Interviewer: The target is an HTH marR-type domain-containing protein: MRATNGGFLISQVKQVQGRVFDAMLQEAGIEEFNGAQGRILYILWQEDNLPIVELSRRTGLAKTTLTGMLDRMEEKGILERRFDKKDRRQVRIILSDKARELNDKYNQVSDAMNERFYRGFTDSEIKQFEETLERILRNLTQE

The starting antibody Fv is: VH: EVQLQQSGAELVKAGASVKLSCPASGLRFIFYLMHWVKQRPEQGLEWIGRINPYYGDTKFDPKFQGKATITADTSSNTAYLQLSSLTSEDTAVYYCARQYFMSMVYWGQGTTLTVSS VL: DIQMTQSSSSFSVSLGDRVTITCKATEDIRNYVAWYQQKPGSAPRLLISGASKLQTGVPSRFSGSGSGKDYTLSITSLQTEDVATYYCQQHFYSVWTFGGGTKLEIK

Structure prediction before any mutation:
């Protein structure tokens, strides 16, 4: 096996991309959430009114981490908890009107991030890059 | 450019099964939900269900449980709708639609299914 | 599951009319309402999302409003190309449901 830099480079790209994206959010006037909280909102912007257990499954976040993030987001008025009318043991997460209005601006920032991320790439290069990342992911998740 | 190029018309005997295809292009397939919608002749729209291509999970209207199966093949960027135990009630146009954020924004042209006795 | 009811199955209309189509849900759907236009032989087209957000490329004579359980689609100064069937649809709950449709017909 030759010496390789792939893992280190992936770590650097992830870290820098995170800082760039957070800065782009702030520049667009989105101060209500950070990138991590944005992942929760992204799921809810596709399917709102989800049980906490489903949100935990989709985010992959530990229950305690998710609950803490939801508490902070609820304190900021970004989302609310509601008991399910038919099953009161089930708590559902619902976007506030404020958070729903941020969807379009978030999407614009996300599009701009993708344009910056792939600047100078051809469609073929992007496809090959993403296929390679998926192959690596399969190697890491299969026994 | 987003395109949903649905498979061609099908004529199938009652009791058989059919699998309709919806190849998608133009957007990353795994990041957007794919929906199937039924429309019988001279009738309204009925939501069948949807699949999340990334997670592979599905949701269905209860009336289609056991009738419909929705799958996705990420290598070919294609969503599928399989209908089993066909009856005359299954004669309809079937649309696939790609969700963009919270709405069905991109629609296929529809596949006409005719079930003969 | 929730039901979406469009009170009128059809309207007879004249060019230039103001037309209002209503849709009622059995539960509060928090403005998670879309409106679609469908012409014969064609797939539906999204007009309005989020109860009131006009989609790109849709003429400004279309508008949506409402809250809670009650929603409307309005067309001002009806044009020939607006003759179609209109559907409301909710996506607040995991099972999505369409209204029964409202067909516009020229007198």
């Amino acid at each position: 096996m030759r010496a390789t830099n792939g893992g280190f480079l992936i770590s650097q790209v992830k870290q820098v991309q995170g800082r760039v994206f957070d800065a782009m959010l702030q520049e667009a006037g989105i101060e209500e959430f950070n990138g991590a909280q944005g992942r929760i909102l992204y799921i809810l912007w596709q399917e709102d009114n989800l049980p906490i257990v489903e949100l935990s499954r989709r985010t992959g976040l530990a229950k305690t981490t998710l609950t803490g993030m939801l508490d902070r987001m609820e304190e900021k008025g970004i989302l609310e908890r509601r008991f399910d009318k038919k099953d009161r043991r089930q708590v559902r997460i619902i976007l506030s009107d404020k958070a729903r209005e941020l969807n379009d601006k978030y999407n614009q920032v996300s599009d701009a991030m993708n344009e910056r991320f792939y600047r100078g790439f051809t469609d073929s290069e992007i496809k090959q890059f993403e296929e390679t990342l998926e192959r690596i992911l399969r190697n890491l998740t299969q026994e | 450019e987003v395109q949903l190029q649905q498979s061609g018309a099908e004529l199938v005997k009652a009791g058989a099964s059919v699998k309709l295809s919806c190849p998608a292009s133009g957007l990353r397939f795994i990041f957007y939900l794919m929906h199937w919608v039924k429309q019988r002749p001279e009738q309204g729209l009925e939501w069948i269900g949807r699949i999340n291509p990334y997670y592979g999970d599905t949701k269905f209207d209860p009336k289609f449980q056991g009738k419909a199966t929705i799958t996705a093949d990420t290598s070919s960027n294609t969503a599928y709708l399989q209908l089993s135990s066909l009856t005359s009630e299954d004669t309809a146009v079937y649309y696939c639609a790609r969700q963009y954020f919270m709405s069905m924004v991109y629609w296929g042209q529809g596949t006409t299914l005719t079930v003969s006795s | 599951d929730i039901q979406m009811t469009q009170s009128s199955s059809s309207f007879s209309v004249s060019l230039g009319d103001r037309v209002t189509i209503t849709c009622k849900a059995t539960e509060d759907i928090r403005n998670y309402v879309a409106w679609y236009q469908q012409k014969p032989g064609s797939a539906p087209r999204l007009l309005i999302s989020g109860a009131s957000k006009l989609q790109t490329g849709v003429p400004s004579r279309f508008s949506g409003s409402g809250s809670g359980k009650d929603y409307t689609l309005s067309i001002t100064s009806l044009q020939t190309e607006d003759v179609a069937t209109y559907y409301c649809q909710q996506h607040f709950y995991s099972v999505w449901t369409f209204g029964g449709g409202t067909k516009l017909e020229i007198k």

Designer: All structures and outcomes here are model predictions, so experiments might show something different.

Interviewer: The first round is L:Tyr32His, with the binder's H: and L: chains each numbered sequentially and target residues unprefixed. This CDR-L1 tyrosine hydrogen-bonds to Asp48 and rests against it and Arg100. What happens to binding?

Designer: Predicted binding increases, and the mutation is kept. Histidine makes the same contacts, so they don't explain the gain, though its smaller ring may fit more comfortably.

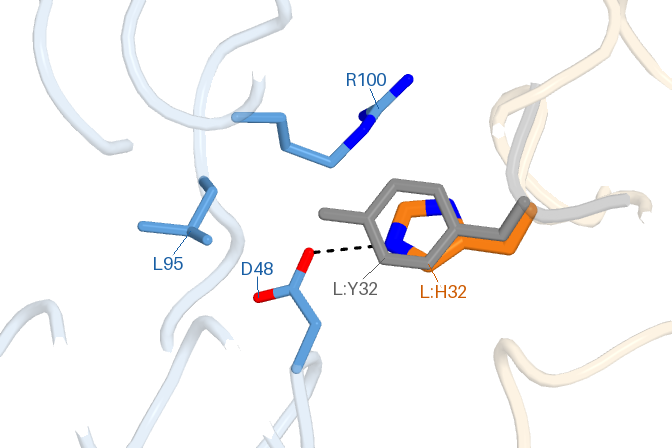
L:Tyr32His is shown with the old side chain gray, the new one orange, and target residues Asp48, Leu95 and Arg100 blue. Each close-up shows one of several predicted models, with close polar atoms joined by dashes; some don't hold up in repeat predictions, and the text doesn't count them.

Interviewer: Next is H:Tyr32Asn/H:Asn52Tyr/H:Met102Asn. Only the methionine has steady contacts, with Trp45 and Asp48. Does this variant bind more poorly than the running best?

Designer: No, it is predicted to bind more strongly, and all three carry forward. H:Tyr52 lies against Arg58, both new asparagines graze Gln46, and H:Asn102 also brushes Trp45. Elsewhere, H:Arg28 meets Glu131 and H:Tyr54 meets Leu137. An aromatic ring suits arginine's flat face, but no single mutation can take the credit.

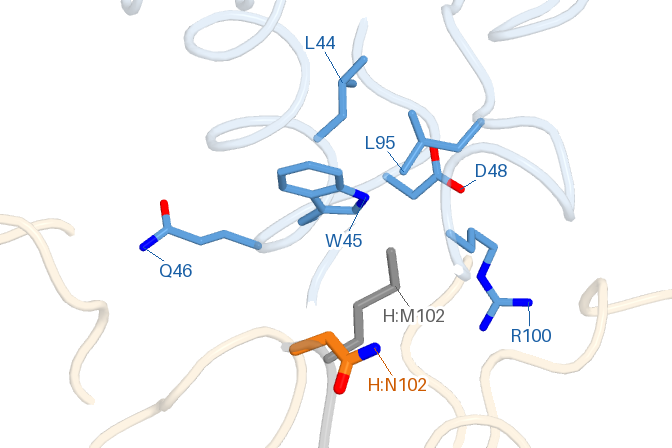
H:Met102Asn is shown near Trp45, Gln46 and Asp48.

Interviewer: L:Tyr93 in CDR-L3 only skims Asn49. How would L:Tyr93Phe change engagement?

Designer: Modelled engagement is about the same, so tyrosine stays. Phenylalanine skims Asn49 too, suggesting that the hydroxyl adds little.

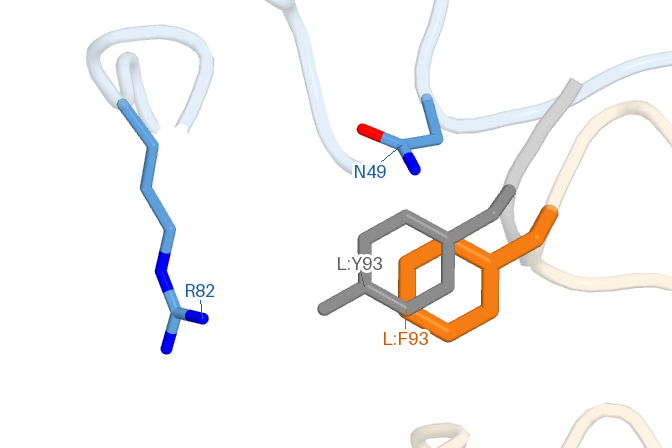
L:Tyr93Phe is shown with Asn49 and Arg82.

Interviewer: H:Leu33 sits against Gln46 and Glu47, and H:Tyr52 against Arg58. L:Phe92 touches Asn49 and Ile94, and its backbone hydrogen-bonds to Asn49. Does H:Leu33Glu/H:Tyr52Phe/L:Phe92Met bind more tightly than the running best?

Designer: No, predicted binding is far weaker, and the set is dropped. There is no reliable bound arrangement from which to read contacts. A glutamate beside Glu47 could be repelled, but any of the three might contribute.

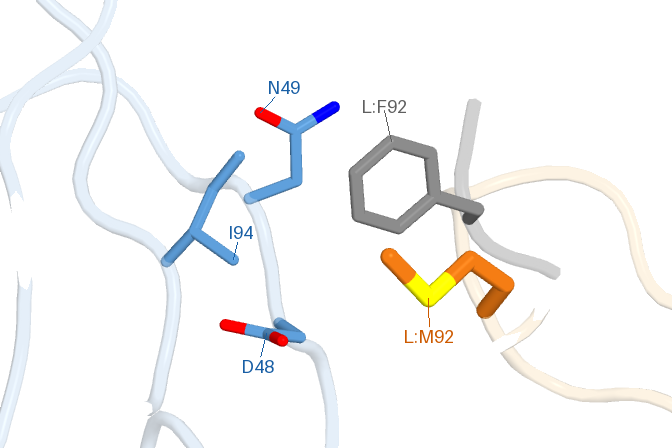
L:Phe92Met is shown with Asp48, Asn49 and Ile94.

Interviewer: In CDR-H2, H:Tyr55 leans on Arg58 and hydrogen-bonds to its backbone. Does H:Tyr55Met tighten or loosen the modelled complex?

Designer: It tightens the modelled complex and joins the running best. Methionine settles against Arg57 instead. H:Asp57 loses its salt bridge to Arg58, but H:Arg50 gains one to Glu54, and H:Lys59 pairs with Glu47 and Glu54. The flexible side chain may let its neighbours reach these acids.

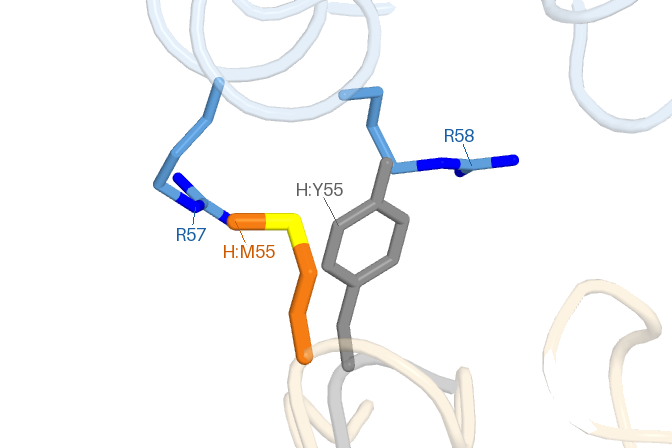
H:Tyr55Met is shown with Arg57 and Arg58.

Interviewer: Now take H:Met104Leu/L:Arg30Tyr/L:Val95Pro. Only L:Arg30 has steady contacts: close to the like-charged Arg82, it forms a salt bridge with Glu80 and hydrogen-bonds to Leu95's backbone, while its own backbone bonds to Arg100. Is the variant predicted to bind more strongly?

Designer: No, it appears weaker in the model and is not kept. L:Tyr30 trades those contacts for a hydrogen bond to Arg82, while the other two still make no steady contact. That points to L:Arg30Tyr, though this round cannot separate the three.

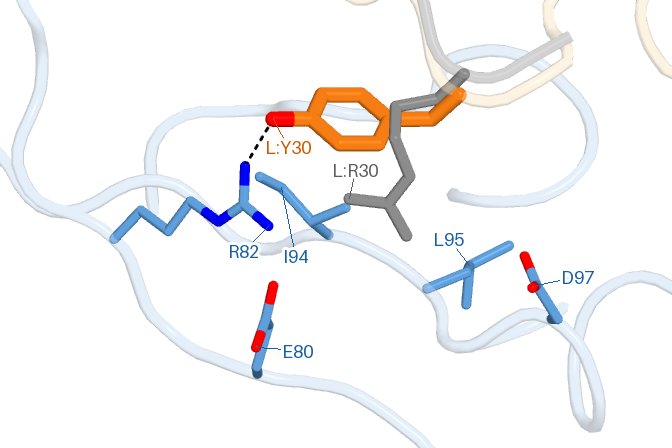
L:Arg30Tyr, one of the combined mutations, is shown with Glu80, Arg82 and Leu95.

Interviewer: Suppose L:Arg30Tyr comes alone, replacing that same partner of Glu80, Leu95 and Arg100. What happens to binding?

Designer: Computed binding decreases, so arginine stays. Tyrosine hydrogen-bonds to Arg82 and lies against it, while the links from H:Lys59 to Glu47 and from L:Asn31's backbone to Arg100 disappear. Arginine's polar network apparently outweighs the cost of a positive neighbour.

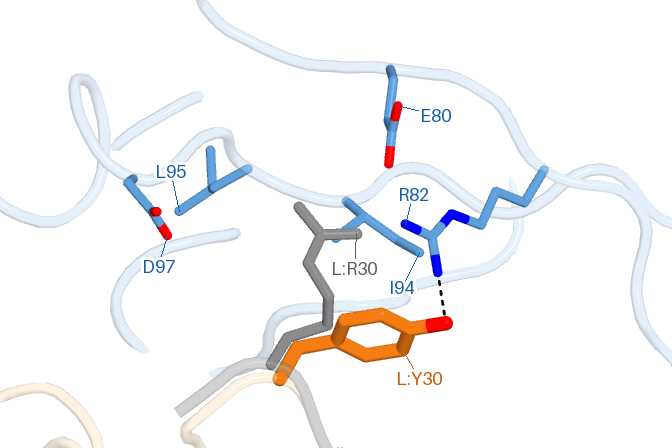
L:Arg30Tyr alone is shown with Glu80, Arg82 and Leu95.

Interviewer: H:Met104 in CDR-H3 has no lasting target contact. Does H:Met104Leu alone bind more poorly than the running best?

Designer: No, predicted binding is comparable, and methionine stays. Leucine finds no partner either, which probably explains why this swap between nonpolar side chains matters little.

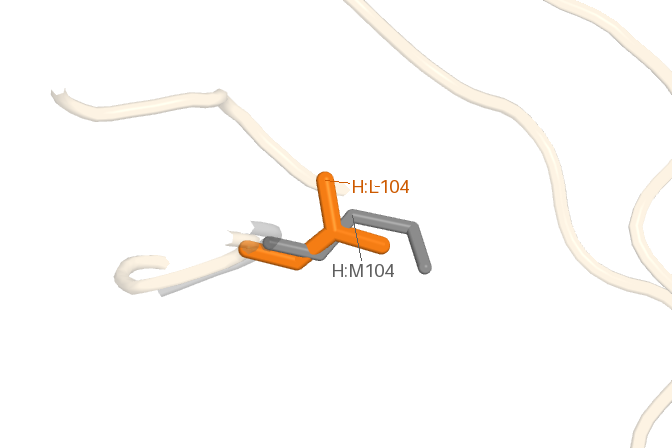
H:Met104Leu is shown with no target residue close enough to draw.

Interviewer: H:Leu33 in CDR-H1 rests on Glu47. How would H:Leu33Lys change engagement?

Designer: It greatly weakens predicted engagement, so leucine remains. Lysine might seem a natural partner for Glu47, but it ends up near the positive Arg58. H:Tyr52 loses Arg58, H:Arg50 loses Glu54, and H:Ile30 loses Glu134. With both charges nearby, this spot probably suits a neutral side chain, which also fits the earlier variant containing glutamate.

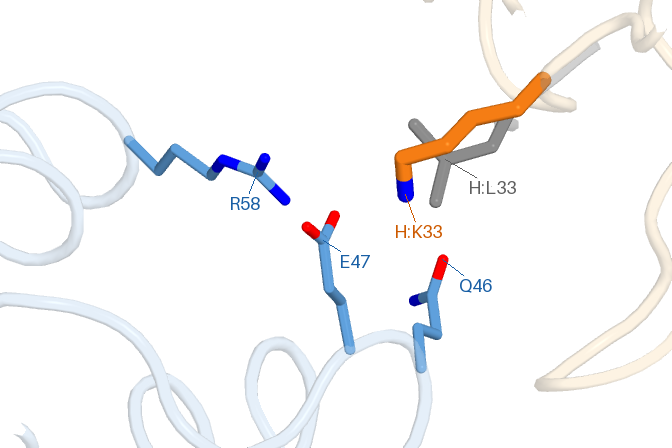
H:Leu33Lys is shown with Gln46, Glu47 and Arg58.

Interviewer: L:His91 in CDR-L3 has no consistent target partner. Does L:His91Asn bind more tightly than the running best?

Designer: No, computed binding is essentially unchanged, and histidine stays. Asparagine also lacks a partner, so the position seems to contribute little directly.

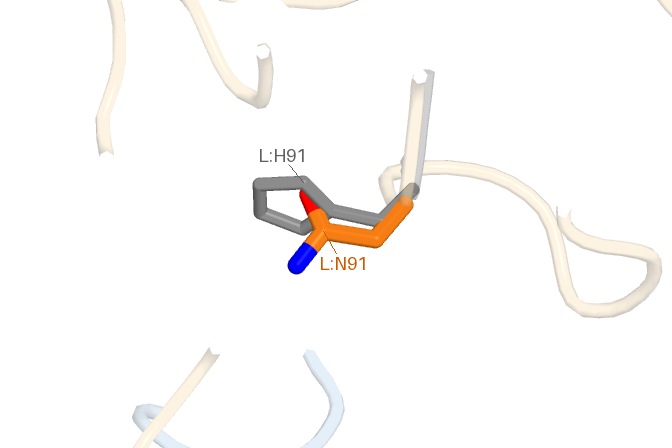
L:His91Asn is shown without target residues, as none is near enough.

Interviewer: L:Val95, in the same loop, also lacks steady contact. Does L:Val95Pro alone tighten or loosen the complex?

Designer: Neither; the modelled complex is about as tight, and valine stays. Proline gains no contact, and the loop seems to tolerate its rigidity. Of that earlier trio, only L:Arg30Tyr weakens predicted binding by itself.

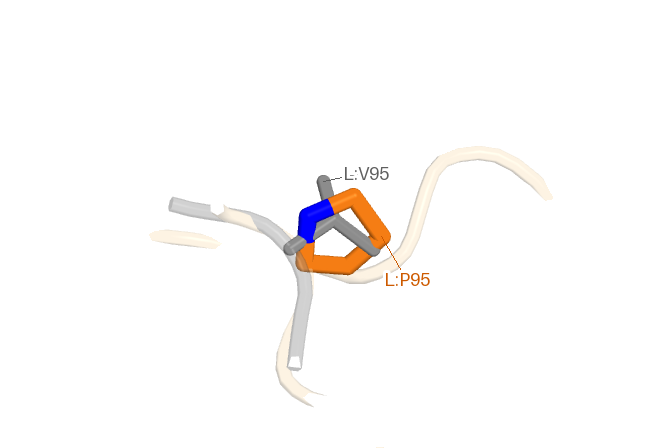
L:Val95Pro is shown with no target residue in drawing range.

Interviewer: H:Tyr52 in CDR-H2 lies against Arg58. Is H:Tyr52Asp predicted to bind more strongly?

Designer: No, it is predicted to bind more weakly, so tyrosine remains. Despite its opposite charge, aspartate hardly reaches Arg58. H:Phe31's backbone gains a hydrogen bond to Gln46 and H:Phe101 meets Tyr42, but H:Lys59 comes near the like-charged Arg58. H:Ile30, H:Arg50 and H:Tyr54 also lose Glu134, Glu54 and Leu137, respectively. A broad ring probably supports this region better than a short acid.

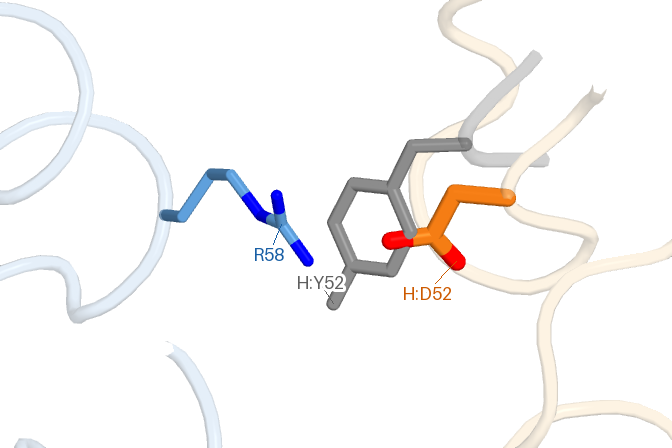
H:Tyr52Asp is shown with Arg58.

Interviewer: H:Asp57, also in CDR-H2, forms a salt bridge with the target's Arg57 but sits near the negative Glu54. What happens to binding with H:Asp57Thr?

Designer: Predicted binding decreases, and aspartate is retained. Threonine only brushes Glu54 and Arg57. H:Arg50 loses its bridge to Glu54, and H:Lys59 loses those to Glu47 and Glu54. The aspartate may hold this web of charges in place.

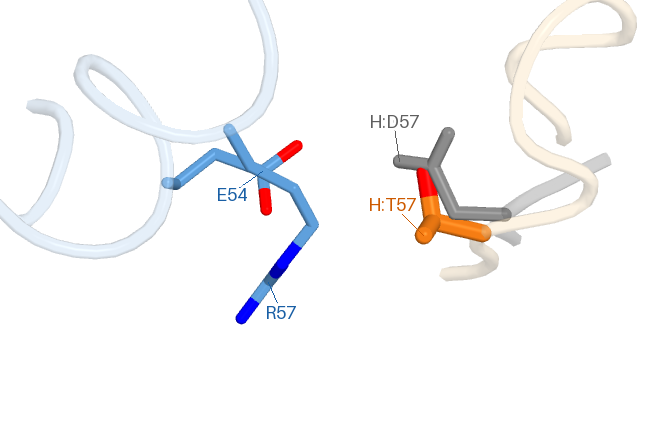
H:Asp57Thr is shown with the target's Glu54 and Arg57.

Interviewer: L:Gly50 in CDR-L2 just grazes Arg100. Does L:Gly50Arg bind more poorly than the running best?

Designer: Yes, predicted binding is poorer, so glycine stays. Arginine hydrogen-bonds to Arg100's backbone and forms a salt bridge with Asp104, while H:Asp57 gains packing against Arg57. These added contacts don't explain the loss; crowding is one possibility.

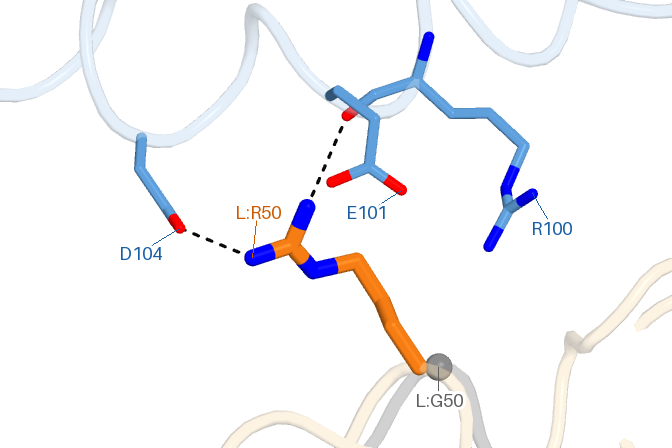
L:Gly50Arg is shown with Arg100, Glu101 and Asp104.

Interviewer: Which design is best overall?

Designer: It carries H:Tyr32Asn/H:Asn52Tyr/H:Tyr55Met/H:Met102Asn/L:Tyr32His and is predicted to bind far better than the start, with a confidently modelled interface: VH: EVQLQQSGAELVKAGASVKLSCPASGLRFIFNLMHWVKQRPEQGLEWIGRIYPYMGDTKFDPKFQGKATITADTSSNTAYLQLSSLTSEDTAVYYCARQYFNSMVYWGQGTTLTVSS VL: DIQMTQSSSSFSVSLGDRVTITCKATEDIRNHVAWYQQKPGSAPRLLISGASKLQTGVPSRFSGSGSGKDYTLSITSLQTEDVATYYCQQHFYSVWTFGGGTKLEIK

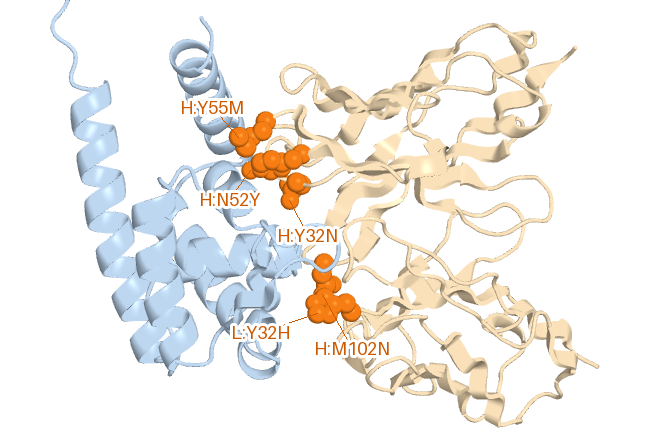
The final complex shows the target in pale blue and the binder in pale orange, with changed side chains as orange spheres.

Interviewer: What does this target want from a binder?

Designer: The predictions favor matched charges supported by packing. In the heavy chain, positive H:Arg50 and H:Lys59 face Glu47 and Glu54, negative H:Asp57 faces Arg57, and H:Arg28 reaches Glu131 and Glu134. Among these belong uncharged side chains: nonpolar H:Leu33 on Glu47, aromatic H:Tyr52 on Arg58, and flexible H:Met55 on Arg57.

In the light chain, they favor positive L:Arg30 at Glu80 and the compact, hydrogen-bonding L:His32 at Asp48 and Arg100. L:Phe92 covers Asn49 and Ile94, though its contribution is never isolated.

They disfavor charge in place of H:Leu33, a short acid in place of H:Tyr52, arginine in place of L:Gly50, and losing the charge of H:Asp57 or L:Arg30. Single mutations at positions without steady contact make little predicted difference, and a new salt bridge is no guarantee of a gain.